# Fitting a minibinder to an AsnC family regulator

How does a small helical protein settle against a surface that mixes hydrocarbon, negative charge and exposed backbone? Nonpolar groups benefit from being covered, while polar groups that give up water need new partners. Our site poses both demands, across a helix, nearby strands and their loops. The target is an AsnC family transcriptional regulator from Alphaproteobacteria, and the binder has 71 residues.

Here is the target: MRCVFINIRCKPGQSYRVAEAIALREIHSELYSTSGPFDLLLKLYIPEGEDIGKFINDNLLDIDGIERTETTLTFKAF

And here is the starting binder: HLSPEERELREYVRRGAKIFKVYASMVRKHPIDPAEAAARFEALLDKLPGSRFVGAKREILERFKAWLAEQ

Predicted complex (target, then binder):
Amino acid sequence: MRCVFINIRCKPGQSYRVAEAIALREIHSELYSTSGPFDLLLKLYIPEGEDIGKFINDNLLDIDGIERTETTLTFKAF
Amino acid sequence: HLSPEERELREYVRRGAKIFKVYASMVRKHPIDPAEAAARFEALLDKLPGSRFVGAKREILERFKAWLAEQ
Repeated sequence: MRCVFINIRCKPGQSYRVAEAIALREIHSELYSTSGPFDLLLKLYIPEGEDIGKFINDNLLDIDGIERTETTLTFKAF
Repeated sequence: HLSPEERELREYVRRGAKIFKVYASMVRKHPIDPAEAAARFEALLDKLPGSRFVGAKREILERFKAWLAEQ
């Protein structure tokens, strides 16, 4: 499993809607509300060999209420 | 090996626990009325595959309500 982090900024008043939509997805993930410029932090566990961009789009693209995302890739070595 | 029903029940409980953690994190950052939080949480539990396991749903919901009362 490869780990990826996605910071999510929601449109005003939309954090519960977005969090609920993500929580209903059947994906290996963890989701937290956070302080700072983003509202949510999503940790994804992506199968080895999976296209990361496709995986994110297939599972998150249709969620309404997201203003911006920033994805941080990880490289397992440690 | 678990039966198909036993696997579905375990998965329901696992997903319910995950939704609990998400909701607890949300409530801490963005408090809402506890009755509203409980109602929204129950609606999510009802959308999961396996929501027919009413005993498991009730137990998870009661744990969430107890947690809310301590906040």

Every structure and every verdict on binding here comes from computation rather than experiment.

At the start, the binder's first helix supplies most of the interface, helped by the following loop and the second helix. We make one binder edit at a time and compare the result with the working design, the best so far.

## 1. E11D

We begin in the first helix with E11D, which is predicted to be neutral. Aspartate keeps the negative charge on a side chain one carbon shorter. Neither residue makes a lasting contact with the target, so there seems to be little for the shortening to disturb. We keep E11.

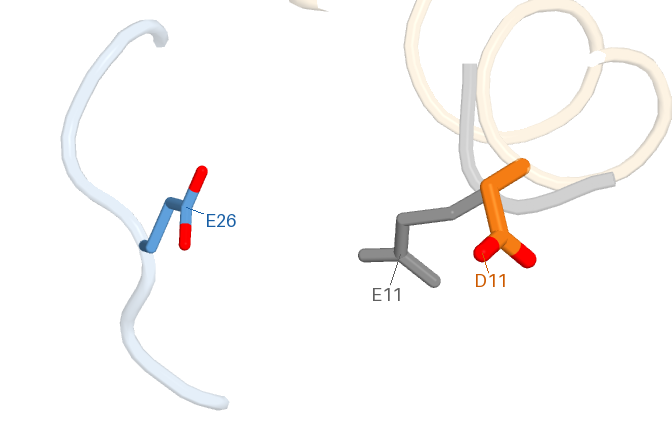
E11D near target E26, with the old side chain in gray, the new one in orange and the target in blue. Each close-up shows one of several predicted models, with close polar atoms joined by dashes; some don't hold up in repeat predictions, and the text doesn't count them.

## 2. R40W

R40W, in the second helix, is predicted to be severely damaging. The arginine forms a salt bridge with target E20, and with tryptophan the calculation cannot place the binder reliably. Losing the charge pair is a plausible cause, although the bulk of a rigid ring could matter too. R40 stays.

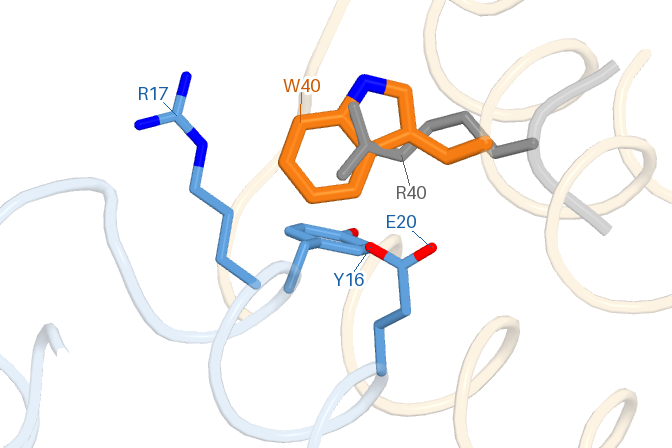
R40W with target residues Y16, R17 and E20.

## 3. V22S

Back in the first helix, V22S is strongly disfavored by the calculation. Valine rests against target A23 and L31, a nonpolar patch spanning helix and strand. The serine design finds no convincing bound arrangement. Presumably a small, water-loving side chain is poor cover for those hydrocarbon groups, and we retain valine.

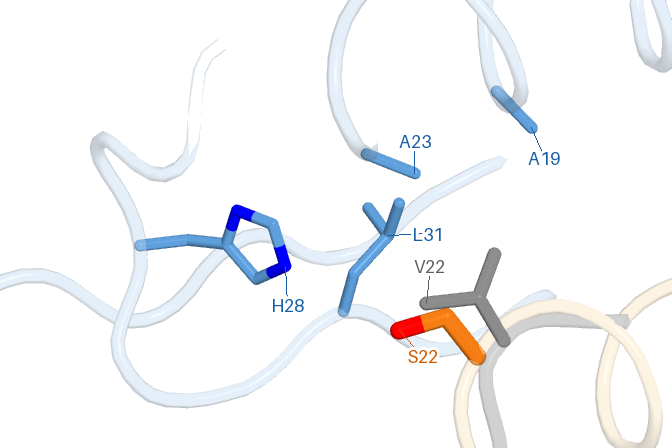
V22S with target residues A19, A23, H28 and L31.

## 4. A37G

A37G removes a methyl group from the second helix and is predicted to be beneficial. Neither alanine nor glycine has a persistent partner on the target. Elsewhere, binder H30 now lies against target Y16, while binder K29 loses its packing against target S33.

Glycine allows more backbone freedom and might let the nearby loop settle differently, but the contacts do not clearly explain the gain. G37 enters the working design.

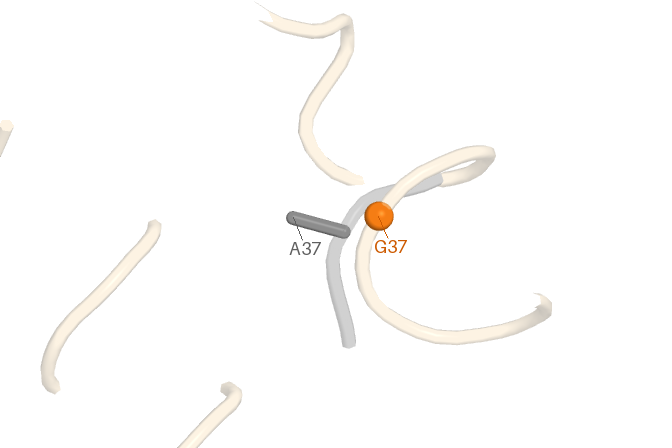
A37G, with no target residue near enough to be drawn.

## 5. H30D

Now take H30D, in the loop after the first helix: the calculation favors it. Histidine packs against target Y16 and hydrogen-bonds to it through the binder's backbone, and aspartate does both as well. Next door, binder K29 recovers its packing against target S33.

Aspartate often suits turns, so it may help shape this loop, though that is an inference. We carry D30 forward along with G37.

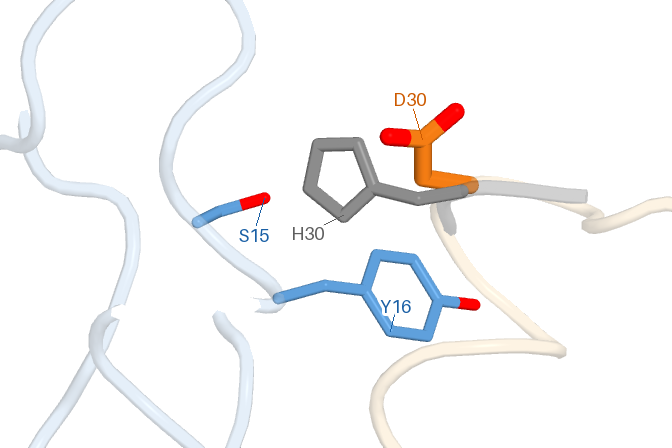
H30D beside target S15 and Y16.

## 6. K29R

At the end of the first helix, K29R is predicted to be deleterious. Lysine lies along target S33 and T34, hydrogen-bonds to the T34 backbone and forms a salt bridge with target D39. Arginine keeps only the T34 contacts. Binder S25 also loses part of its hydrogen bonding to target S33, and binder M26 loses contact with target L40.

The charge is the same, so shape is the likely issue: arginine's broad, flat tip may not fit where lysine's compact amine does. We stay with lysine.

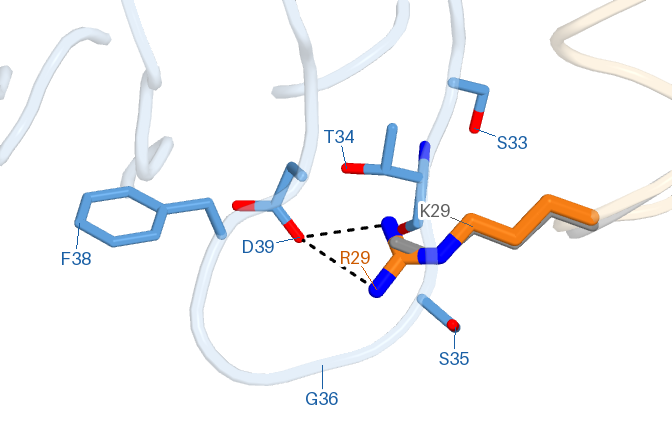
K29R with target residues S33, T34, S35, G36, F38 and D39.

## 7. Y23H

Y23H, in the first helix, is predicted to be highly damaging. Tyrosine leans on target Y16 and E20 and hydrogen-bonds to E20. Histidine preserves both interactions with E20 but no longer packs against Y16, and binder D30 loses its Y16 packing too.

Binder V22 gains contact with target A19, and the backbone of binder M26 gains a hydrogen bond to target Y16, yet these do not compensate. The smaller, more polar ring probably leaves Y16 poorly covered. The edit is dropped.

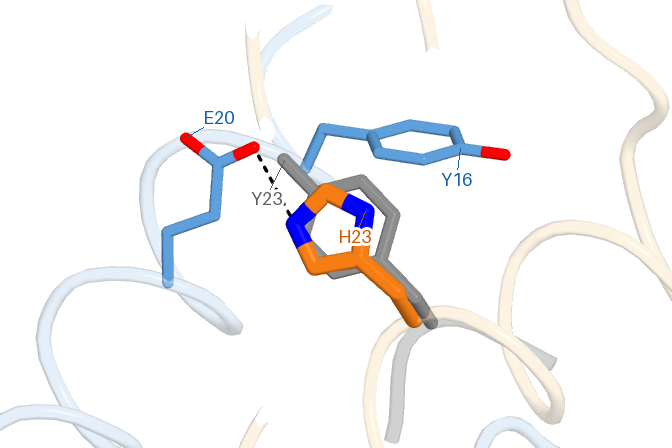
Y23H beside target Y16 and E20.

## 8. Y23W

Y23W puts a larger ring at the same position, and the calculation strongly disfavors it. Where tyrosine fits against target Y16 and E20, tryptophan yields no dependable model of the complex. We have no new contacts to inspect, but the fused rings may simply be too large for the space. The working design is unchanged.

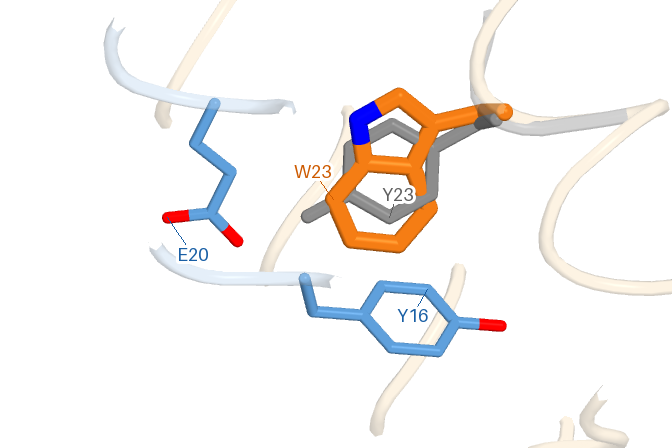
Y23W beside target Y16 and E20.

## 9. Y23L

Y23L replaces the ring with a branched aliphatic group and is predicted to be advantageous. Leucine gives up the hydrogen bond to target E20 while still packing against both Y16 and E20. Binder R40 now touches target Y16, binder V22 reaches target A19, and the backbone of binder M26 hydrogen-bonds to Y16.

Compare the histidine design. It has those same V22 and M26 gains and keeps the E20 hydrogen bond, yet fares badly. What seems to matter here is a nonpolar surface of suitable size against target Y16. L23 joins G37 and D30 in the working design.

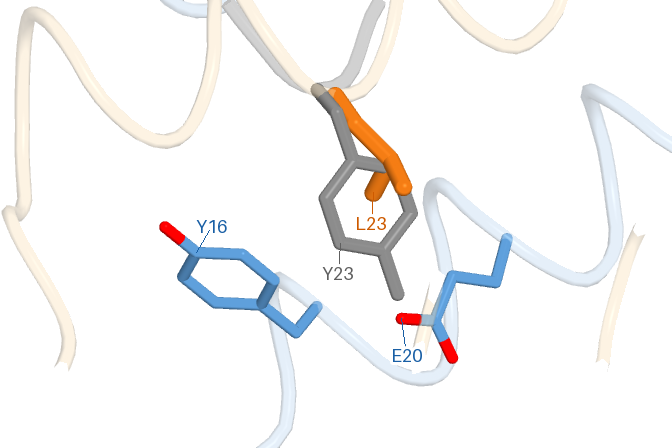
Y23L beside target Y16 and E20.

## 10. I32K

In the loop, I32K is predicted to be severely deleterious. Isoleucine is another of the side chains nestled against target Y16, and with lysine the binder has no well-defined placement. Trading branched hydrocarbon for a flexible, charged chain probably spoils the nonpolar surroundings of that ring. We keep I32.

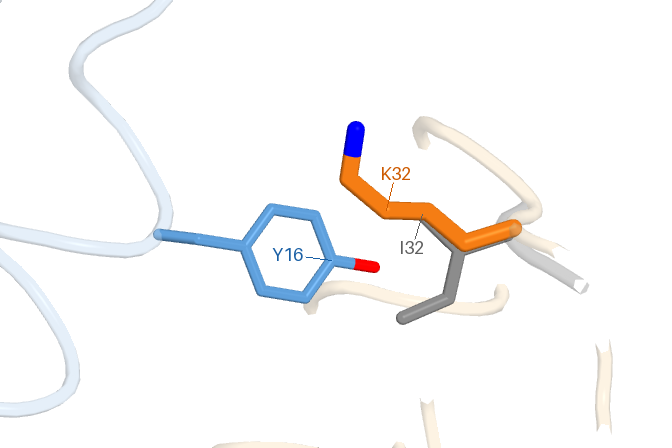
I32K next to target Y16.

## 11. I19V

I19V trims a carbon from a first-helix side chain and is predicted to be tolerated, with no real change. Isoleucine only grazes target A23 and L24, and valine just brushes A23. Such marginal contact apparently contributes little. With nothing gained, I19 remains.

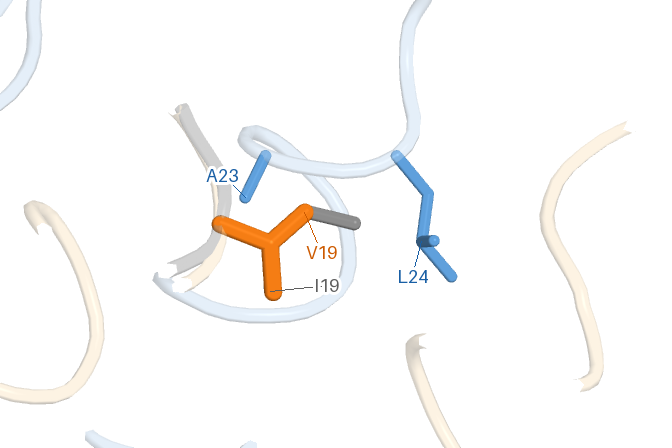
I19V with target A23 and L24.

## 12. L23N

We return to binder position 23 with L23N, which is heavily disfavored by the calculation. Leucine's packing against target Y16 and E20 gives way to a complex that cannot be modelled with confidence. Asparagine is close to leucine in size but polar, which supports the idea that this position needs nonpolar character as well as fit. Leucine is retained.

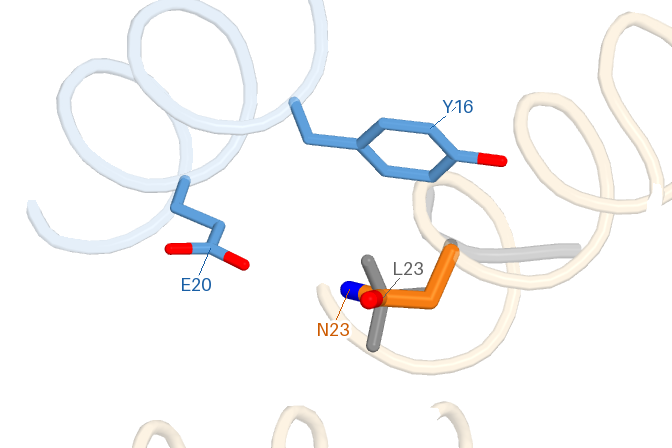
L23N beside target Y16 and E20.

## 13. S25N

S25N, in the first helix, is predicted to be very damaging. Serine makes a network of hydrogen bonds with target S33, involving both the backbone and the side chain of that strand residue. With asparagine, only the bond from the binder's own backbone survives. Binder K29 also loses its salt bridge to target D39, although binder V27 gains packing against target Y16.

Both side chains can hydrogen-bond, but these bonds depend on distance and angle, and the longer amide probably cannot match the hydroxyl's geometry. S25 stays.

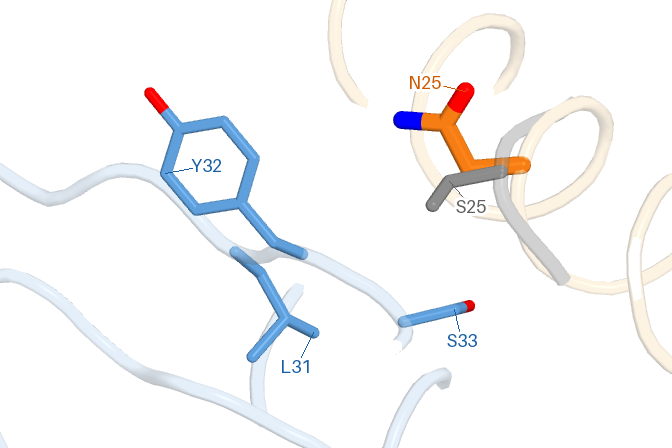
S25N with target residues L31, Y32 and S33.

## 14. E70A

Out in the third helix, E70A is predicted to be neutral. Neither glutamate nor alanine engages the target in a sustained way, so this charge appears to matter little to the interface. The working design keeps E70.

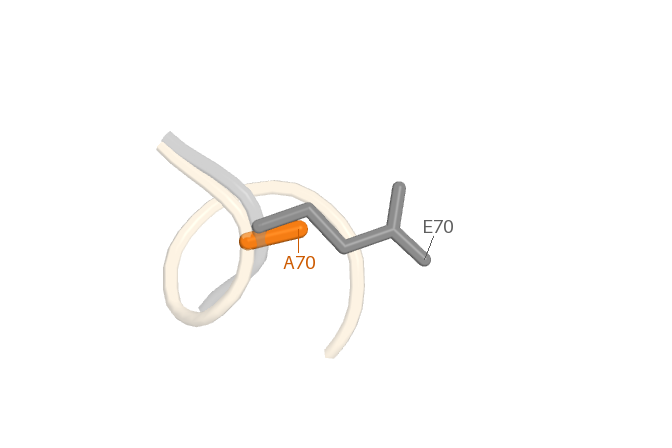
E70A, with no target residue close enough to show.

## 15. L44F

The calculation strongly disfavors L44F, in the second helix. Leucine sits against target E20 and L24, whereas the phenylalanine design has no trustworthy bound structure. Both residues are hydrophobic, so the likelier trouble is a larger, rigid ring crowding the target's helix. We discard the edit.

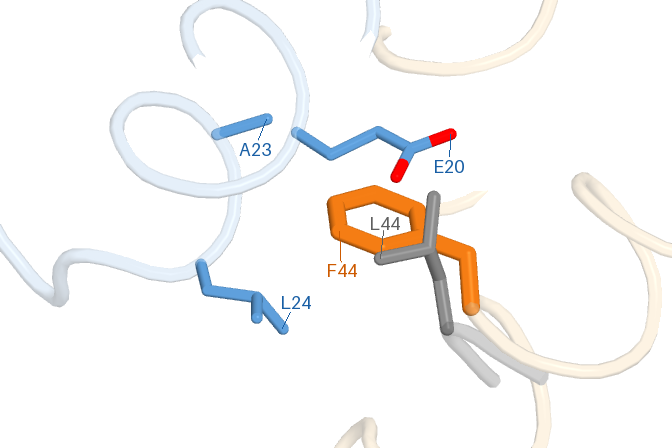
L44F with target residues E20, A23 and L24.

## 16. L44N

At the same position, L44N is predicted to be tolerated, about level with the working design. Asparagine preserves the packing against target E20 and L24 and adds a hydrogen bond to E20. Around target Y16, binder V27 gains packing and binder D30 loses it.

Taken with phenylalanine, this suggests that size matters more than polarity at binder position 44. Notice how differently the same leucine-to-asparagine edit fares at position 23. Without an improvement, we keep L44.

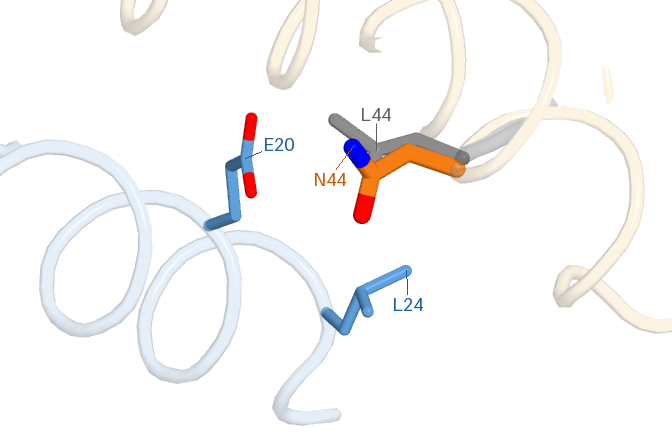
L44N with target E20 and L24.

## 17. V27S

V27S, late in the first helix, is predicted to be highly deleterious. Valine and serine both hydrogen-bond to target Y16 through the binder's backbone, so the contacts do not explain the result. Valine may support the local packing that positions this backbone, but that is conjecture. V27 is kept.

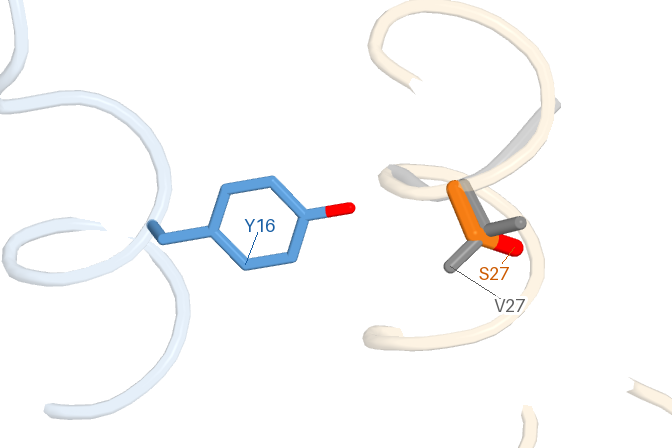
V27S next to target Y16.

## What this target wants

The best design overall is design 9, which carries Y23L, H30D and A37G and is strongly favored by the calculation over the start.

Here is its sequence: HLSPEERELREYVRRGAKIFKVLASMVRKDPIDPAEGAARFEALLDKLPGSRFVGAKREILERFKAWLAEQ

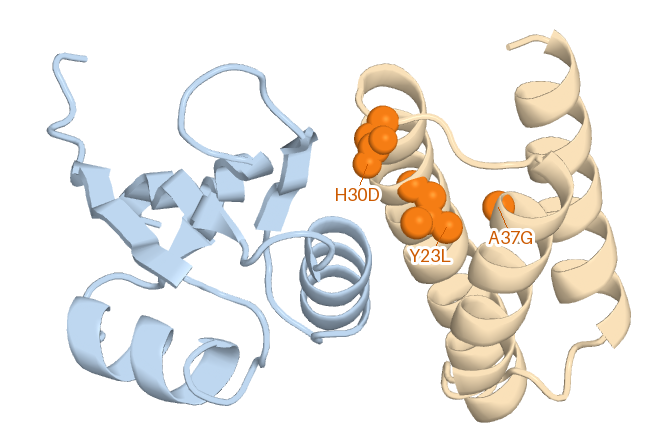
The final complex, with the target in pale blue, the binder in pale orange and the side chains changed by Y23L, H30D and A37G as orange spheres.

Against the target's helix, the predictions favor nonpolar side chains of moderate size. Binder L23, M26 and I32 gather around target Y16, and binder V22 covers target A19, A23 and L31. The binder's backbone at positions 26, 27 and 30 also hydrogen-bonds to Y16. Valine at 27, aspartate at 30 and glycine at 37 are preferred to the alternatives tried, perhaps for their effects on the binder's shape.

Around that center, the predictions favor polar groups with a matching reach: binder S25 for target S33, binder K29 for target T34 and D39, and binder R40 for target E20. Binder R15 and K18 hydrogen-bond to the target's backbone, and binder K47 rests on target L24, though these, like M26, are untested by edits.

The calculations argue against the polar replacements tried at binder positions 22, 23, 27 and 32, against larger rings at 23, 40 and 44, and against longer side chains at 25 and 29. Position 44 accepts either leucine or asparagine, and the edits at 11, 19 and 70 make little difference. Above all, the predictions favor covering target Y16 without crowding it, while keeping the surrounding hydrogen bonds and salt bridges within reach.